# A nanobody against the helical face of an acyl carrier protein

A phenylalanine juts from a helix of the acyl carrier protein of Eisenbacteria bacterium, with hydrophobic neighbours on one side and acidic ones on the other. This ring is the landmark of the site our nanobody covers. All structures and binding outcomes here come from computation, and none has been measured.

Target sequence: MDDVLTQQVFSALAKVKPGVGEGLTAERTLESLGLDSLDTITLLFELEDQVGVSIPDEEARSARTVGDVIECIRRLKRVVAAGP

Starting nanobody: QVQLVESGGGLVQAGGSLRLACIASGRTSGLDIMAWFRQAPGKEREFVAAIKWRGRSTYYGESVKGRFTISRDNAKNTVYLQMNRLKPEDTAVYFCAAVVRGQGRDGGDLFEEFWGQGTQVTVSS

Folding the sequences together gives this model.
Amino acid sequence: MDDVLTQQVFSALAKVKPGVGEGLTAERTLESLGLDSLDTITLLFELEDQVGVSIPDEEARSARTVGDVIECIRRLKRVVAAGP
Amino acid sequence: QVQLVESGGGLVQAGGSLRLACIASGRTSGLDIMAWFRQAPGKEREFVAAIKWRGRSTYYGESVKGRFTISRDNAKNTVYLQMNRLKPEDTAVYFCAAVVRGQGRDGGDLFEEFWGQGTQVTVSS
Repeated sequence: MDDVLTQQVFSALAKVKPGVGEGLTAERTLESLGLDSLDTITLLFELEDQVGVSIPDEEARSARTVGDVIECIRRLKRVVAAGP
Repeated sequence: QVQLVESGGGLVQAGGSLRLACIASGRTSGLDIMAWFRQAPGKEREFVAAIKWRGRSTYYGESVKGRFTISRDNAKNTVYLQMNRLKPEDTAVYFCAAVVRGQGRDGGDLFEEFWGQGTQVTVSS
């Protein structure tokens, strides 16, 4: 699958933490990017705005890497797009 | 450019309740998120709760989920924290934080963070 979603997540990260764009990969942890708790909350809300899905608290708390976030949103988008 | 003033702190017995308020003033047109953090003596600042200024999304720290409720009154530029079933471990200075969305000089989004001075909450056993 083309990684438009990956680009959206990278873009949101760059908005939340300016200067993080160099060296962004799915393997990076959110902590290693220098995001504190407020930055992380800001990122989650920004992604909900861009994607139109609500990220459950449990999934938000369990995400450790950029890739975890991307895959969480990808799963949530598949559920919404599939409909009932 | 955004000022945050907390109120509602004080001394309360374990099992009791308190309601904190934080009023935002100044350049608040881009207000995007309001949040509560706390810091106990000798500990790092800990996330408590956050609310999206528009919409209904909230997040809670694990230690307070189910006991604390964040809410807002947009007309008053005020965020609230209802704290129930308080425990001695909830003793801390509680800080209000705001994230304001603006436009940077380069045309991209700019998030600015603002912090209050804090209000003391003390829960006695």

Numbering runs sequentially along each chain, without an antibody scheme. The landmark is target F45, and binder I33, K52, S57 and Y59 all rest against it. Target L38, I41, T42 and L44 extend the packing surface, E46, E48 and D49 form an acidic rim, and K15 and V16 sit on another helix, beside the binder's CDR3.

Each round mutates the parent sequence, meaning the best design so far, and is judged against it.

## The hydrophobic strip from target L38 to F45

Round 1 makes A50→V, T58→S and Y59→G in CDR2, with V99→T in CDR3. The predicted effect is strongly negative, and the parent sequence stays. No reliable pose emerges, so only the old contacts can guide us. Binder Y59 lies across target I41, L44, F45, D57 and A60, hydrogen bonding to E48 and the I55 backbone. Glycine has no side chain to do this, a plausible cause, though the other mutations may contribute.

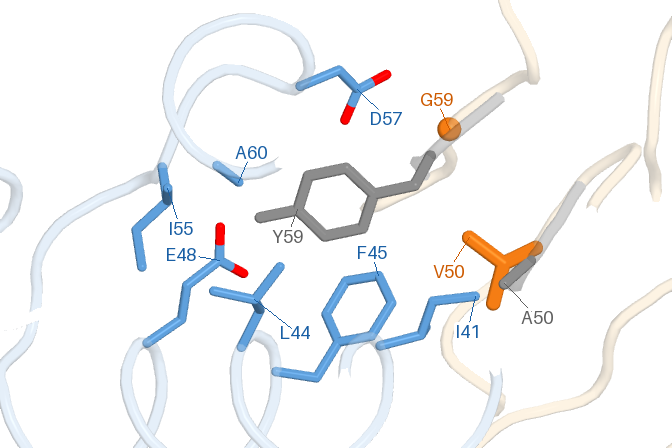
Binder Y59→G and A50→V near target I41, L44 and F45, with old side chains gray, new ones orange and target residues blue. Here and below, any dashes link polar atoms that lie close in one sampled model; the text counts only contacts that most of the models share.

Round 2 combines A97→V, V99→A, R101→H and E113→N in CDR3, and is expected to hurt. Binder V97 reaches target L38, but A99 loses it. N113 removes a negative charge near target D36 and D39, while H101 gives up arginine's salt bridges to E46 and D49. The losses seem to outweigh the gains, and the set is dropped.

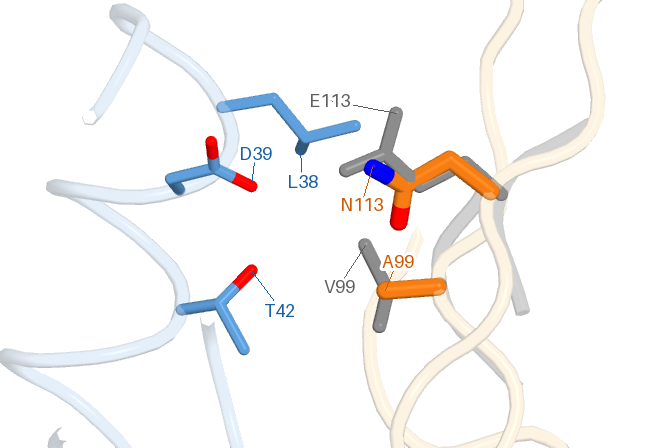
Binder E113→N and V99→A beside target L38, D39 and T42.

## CDR1 and the acidic rim

Round 3 pairs D32→F in CDR1 with T58→S in CDR2. The predicted effect is positive, and this becomes the parent sequence. Binder D32 places a negative charge near target D49, whereas phenylalanine packs against T42, F45 and E46. Binder K52 also gains a salt bridge to target E48, though Y59 loses its hydrogen bond there. Position 58 only grazes the target, so trading repulsion for packing at 32 is the likelier explanation, although it is not tested alone.

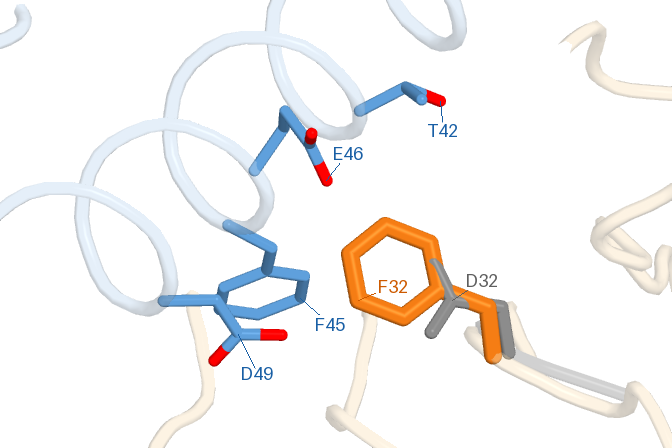
Binder D32→F with target T42, F45, E46 and D49.

Round 4 introduces F32→Y, R101→S, D109→E and F111→W. Together they are expected to hurt, and none is kept. Binder Y32 gains hydrogen bonds to target D49 and the helix backbone but leaves T42. E109 preserves the salt bridge to target K15, W111 loses contact with E46, and S101 no longer holds the acidic rim. New hydrogen bonds may be poor payment for lost packing and salt bridges.

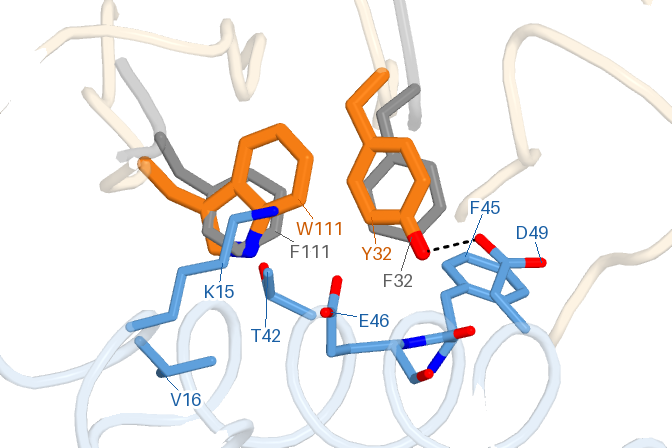
Binder F32→Y and F111→W among target K15, V16, T42, F45, E46 and D49.

In round 5, F32→M, I51→L, A97→S and V99→G have a large negative predicted effect. Of the target residues the ring covers, binder M32 retains only E46, and G99 lets go of L38. Positions 51 and 97 remain marginal. Thinner packing in both CDR1 and CDR3 probably explains the result, and the parent sequence stands.

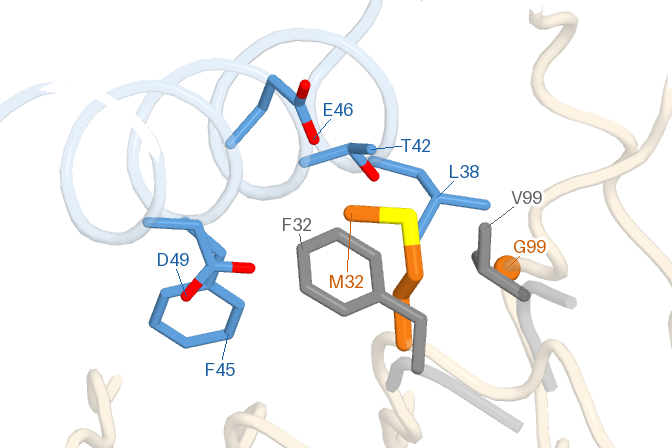
Binder F32→M and V99→G near target L38, T42, F45 and E46.

## CDR2 around target F45

Round 6 enlarges CDR2 with A50→V and S57→W, which is expected to hurt badly. Binder V50 now presses on target I41 and F45, and W57 reaches S54 but loses serine's hydrogen bond to E48. Meanwhile binder Y59 loses target I41 and L44. The added bulk may displace a well-seated neighbour, and both mutations are discarded.

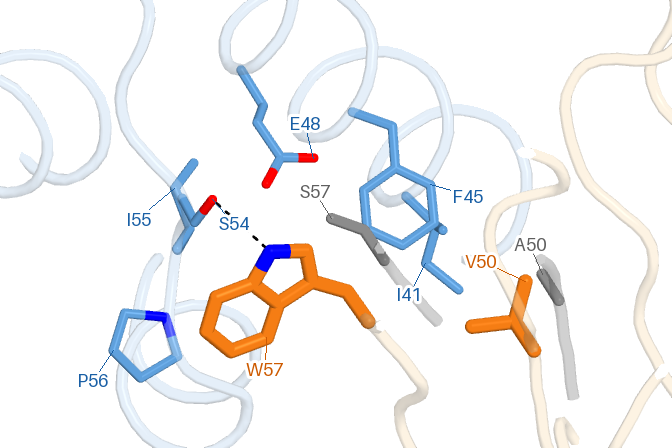
Binder S57→W and A50→V with target I41, F45, E48 and S54.

For round 7, I51→V and S58→M in CDR2, the predicted effect is neutral. Both binder positions merely brush target F45 before and after, which probably explains their tolerance. The parent sequence is retained.

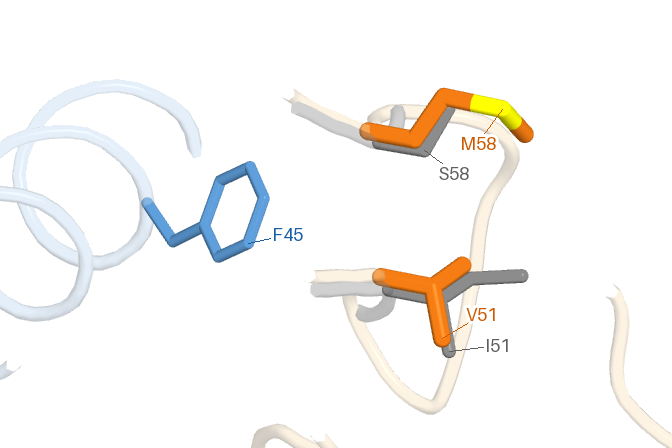
Binder I51→V and S58→M beside target F45.

## Where CDR2 and CDR3 meet the charged residues

Round 8 brings K52→T, R101→Y, D109→G and F111→S. The predicted effect is sharply negative, so nothing carries forward. Binder T52 still touches target F45 but cannot form salt bridges with E48 and D49. Y101 contacts target K15 and hydrogen bonds to E46 in place of arginine's ion pairs, and G109 loses the salt bridge to K15. S111 trades broad packing for a hydrogen bond to the target V16 backbone. So much is removed that no single loss can be blamed.

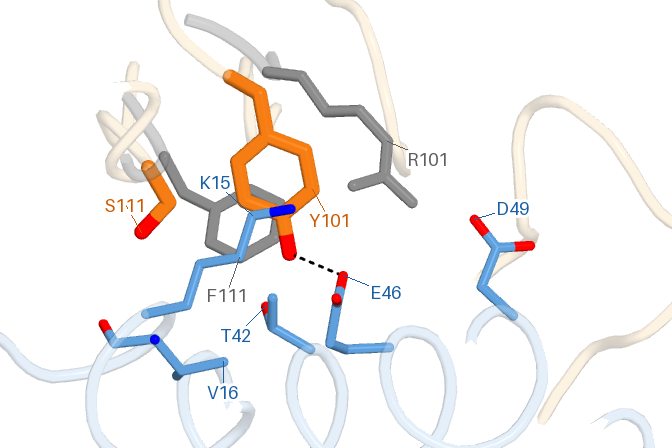
Binder F111→S and R101→Y with target K15, V16, T42, E46 and D49.

Round 9, S57→I with F111→Y, is expected to hurt considerably and is set aside. Binder I57 packs against target E48 instead of hydrogen bonding to it. Y111 keeps target K15, V16 and T42 and turns its E46 contact into a hydrogen bond. These shifts look modest for such a loss. One possibility is that isoleucine, like tryptophan earlier, crowds a carboxylate while taking away its polar partner.

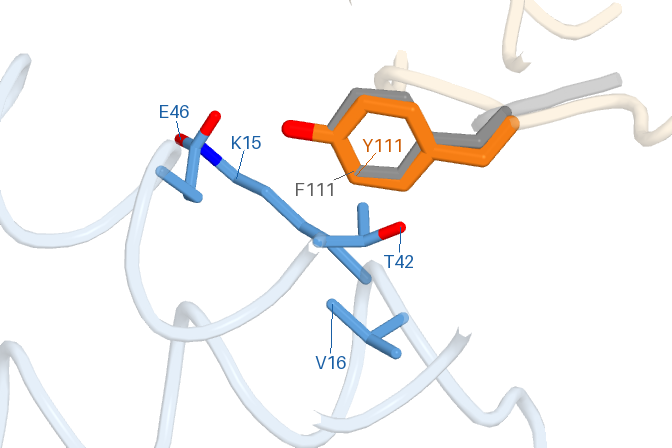
Binder F111→Y beside target K15, V16, T42 and E46.

Round 10 tries I51→V, S57→I, Y59→F and V99→R, with a strongly negative predicted effect. Binder R99 gains a salt bridge to target D39 and a hydrogen bond to the V16 backbone, and V51 stays peripheral. However, I57 again lacks the bond to target E48, and F59 keeps its packing but loses the bond to the I55 backbone. Those missing hydroxyls may matter more than the arginine's gains. The parent sequence is unchanged.

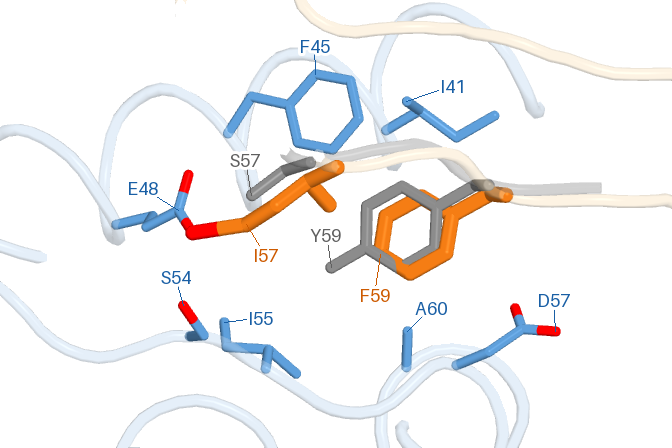
Binder Y59→F and S57→I near target I41, F45, E48 and I55.

The mutations of round 11, V99→P and F111→N, are expected to hurt. Binder P99 shifts from target L38 to T42. N111 only skims target P18, abandoning the K15, V16, T42 and E46 surface that phenylalanine covers. A small amide seems ill suited to that space, though proline may also reshape the loop. Neither is adopted.

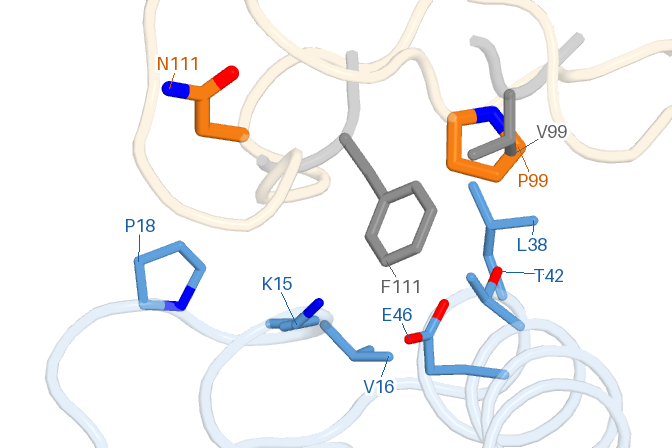
Binder F111→N and V99→P with target K15, V16, P18, L38 and T42.

With K52→R and R101→V in round 12, the predicted effect is negative. Binder R52 keeps target F45 and D49 but loses the E48 salt bridge, while V101 makes no lasting contact. The acidic rim has fewer positive partners, a likely cost, and the pair is dropped.

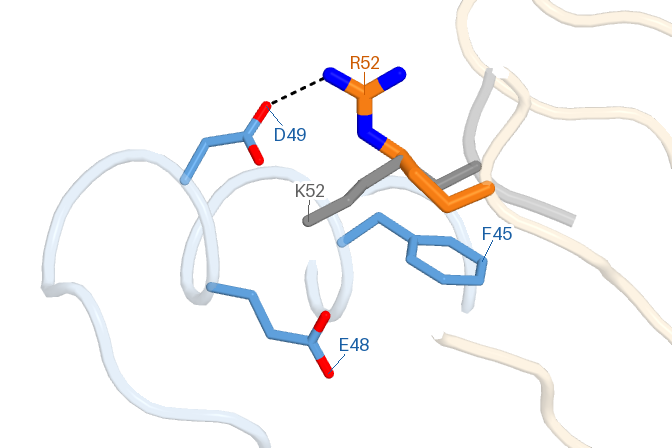
Binder K52→R beside target F45, E48 and D49.

## CDR3 and its surroundings near target K15

Round 13 combines I33→V in CDR1 with G102→E, L110→Y and E113→S in CDR3. This is expected to help, and all four enter the parent sequence. Binder V33 keeps target F45 but releases I41 and T42. E102 makes no stable contact, and Y110 just grazes target K15 and P18. S113 largely leaves target L38 but removes the charge near D36 and D39.

Nearby, binder V99 gains target T42 and F111 forms a backbone-to-backbone hydrogen bond with K15, although R101 loses D49 and approaches the like-charged K15. Less repulsion and a reseated CDR3 could explain the gain, but no mutation can be credited separately.

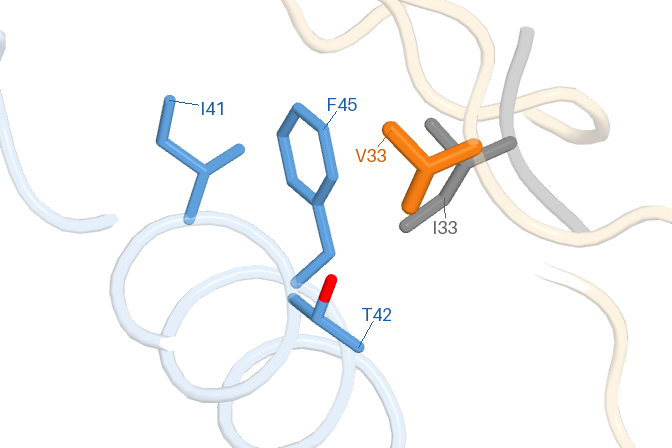
Binder I33→V with target I41, T42 and F45.

Round 14 makes D109→G and F111→L, and its predicted effect is negative. Binder G109 forfeits the salt bridge to target K15. L111 preserves the backbone bond and packing at target K15 and V16 but falls short of T42 and E46, suggesting that leucine spans the two helices less well. The parent sequence remains.

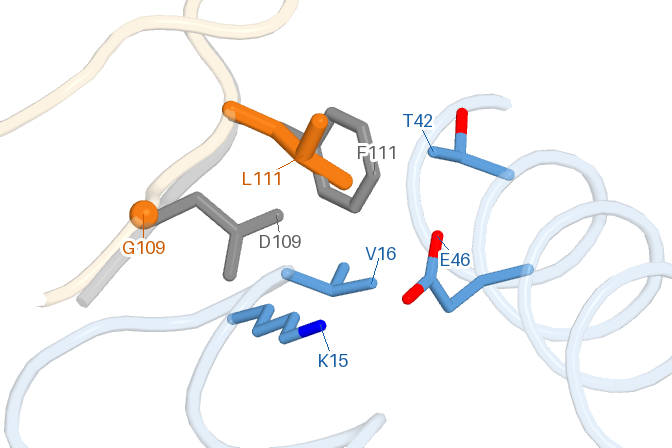
Binder F111→L and D109→G among target K15, V16, T42 and E46.

In round 15, A50→Y, K52→Y, D109→W and F111→N are expected to hurt severely and are discarded. The variant has no dependable pose, so its contacts are unknown. It puts a large ring where binder A50 already meets target I41, removes the charges that pair with E48, D49 and K15, and takes away the ring at 111. Any of these could contribute.

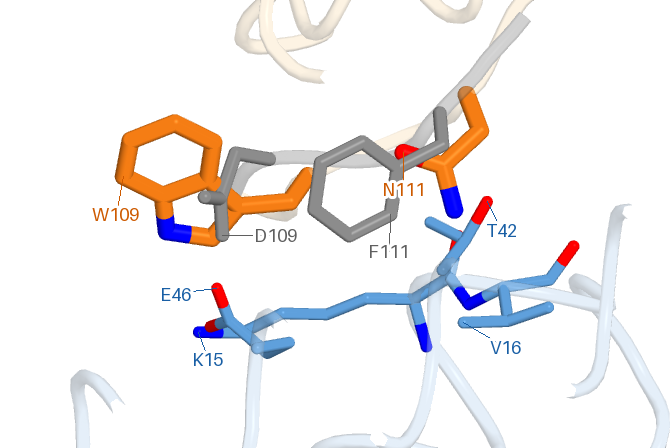
Binder F111→N and D109→W, overlaid on the parent sequence's pose, with target K15, V16, T42 and E46.

Round 16 pairs I51→V with F111→I. The predicted effect is negative, and neither is kept. Binder I111 still packs on target K15, V16 and T42 but loses E46 and the backbone bond to K15. Because V51 hardly meets the target and appears in the neutral round 7, the evidence points mainly to position 111.

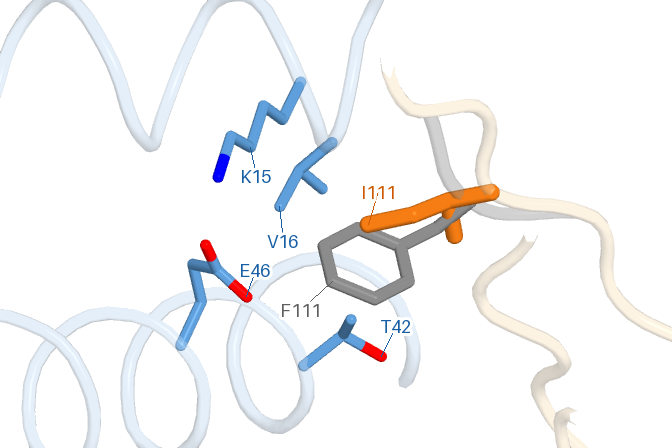
Binder F111→I beside target K15, V16, T42 and E46.

## The rings on either side of target F45

Round 17 introduces F32→Y, Y59→L, Y110→R and F111→L, a set expected to hurt. Binder Y32 keeps its packing and adds hydrogen bonds to the acidic rim, and R110 reaches target P18. But L59 retains only target F45, and L111 again loses T42 and E46. Reduced coverage at 59 and 111 is the likely cost, so tyrosine at 32 cannot be judged alone. The parent sequence holds.

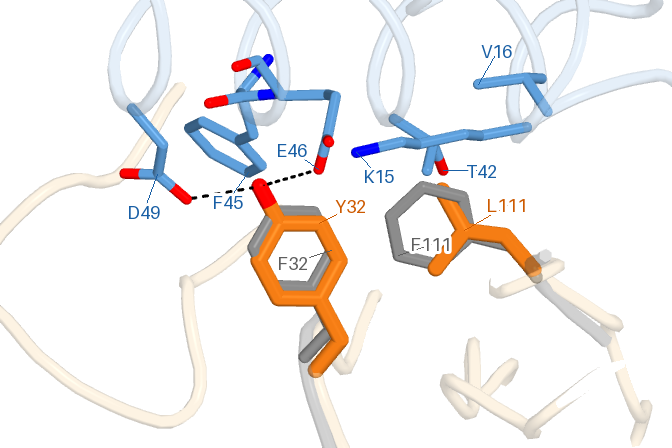
Binder F32→Y and F111→L with target K15, V16, T42, F45, E46 and D49.

For round 18, F32→K, A50→L, Y59→F and Y110→Q, the predicted effect is large and negative. Binder K32 forms salt bridges with target E46 and D49 at the expense of its packing, and Q110 meets P18. L50 reaches target F45, while F59 loses L44, F45 and the I55 backbone bond, touching I41 and R61 instead. Binder S57 also loses its bond to target E48. As in round 6, bulk at 50 may unsettle CDR2, and the set is dropped.

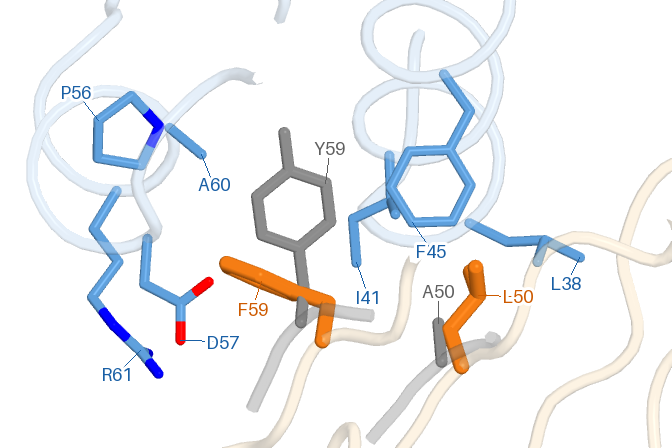
Binder Y59→F and A50→L near target I41, F45, D57, A60 and R61.

## What this surface asks of a binder

The best design overall comes from round 13 and carries D32→F, I33→V, T58→S, G102→E, L110→Y and E113→S. Its modelled interface is confident, and its predicted binding is much better than that of the starting nanobody.

Final sequence: QVQLVESGGGLVQAGGSLRLACIASGRTSGLFVMAWFRQAPGKEREFVAAIKWRGRSSYYGESVKGRFTISRDNAKNTVYLQMNRLKPEDTAVYFCAAVVREQGRDGGDYFESFWGQGTQVTVSS

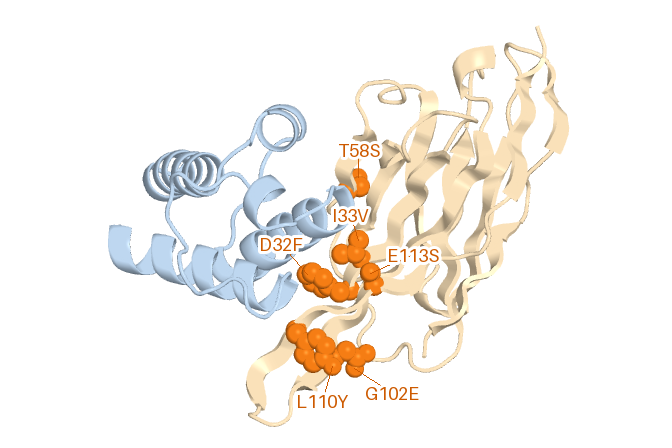
The final complex, with the target pale blue, the binder pale orange and side chains that differ from the start as orange spheres.

Most mutations come in groups, so these preferences are inferences. The predictions favor aromatic coverage around target F45 and T42. Binder F32 covers T42, F45 and E46, and Y59 covers L44 and F45 while hydrogen bonding to the I55 backbone. F111 spans target K15 and V16 across to T42 and E46, and no variant replacing it matches its parent sequence. Binder V99 and framework F37, F47 and W115 complete the packing along target L38 and I41.

Around this core, the predictions favor complementary charge: binder K52 for target E48 and D49, R101 for E46, and an acid at 109 for K15. They also favor small residues in CDR2, with alanine at 50 and a serine at 57 that bonds to target E48. Binder positions 51 and 58 appear more forgiving.

The modelled results argue against bulk at binder 50 or 57, shrinking the aromatic anchors, and acids at 32 or 113, where they face the target's own. Added salt bridges or hydrogen bonds do not rescue the variants that give up central packing.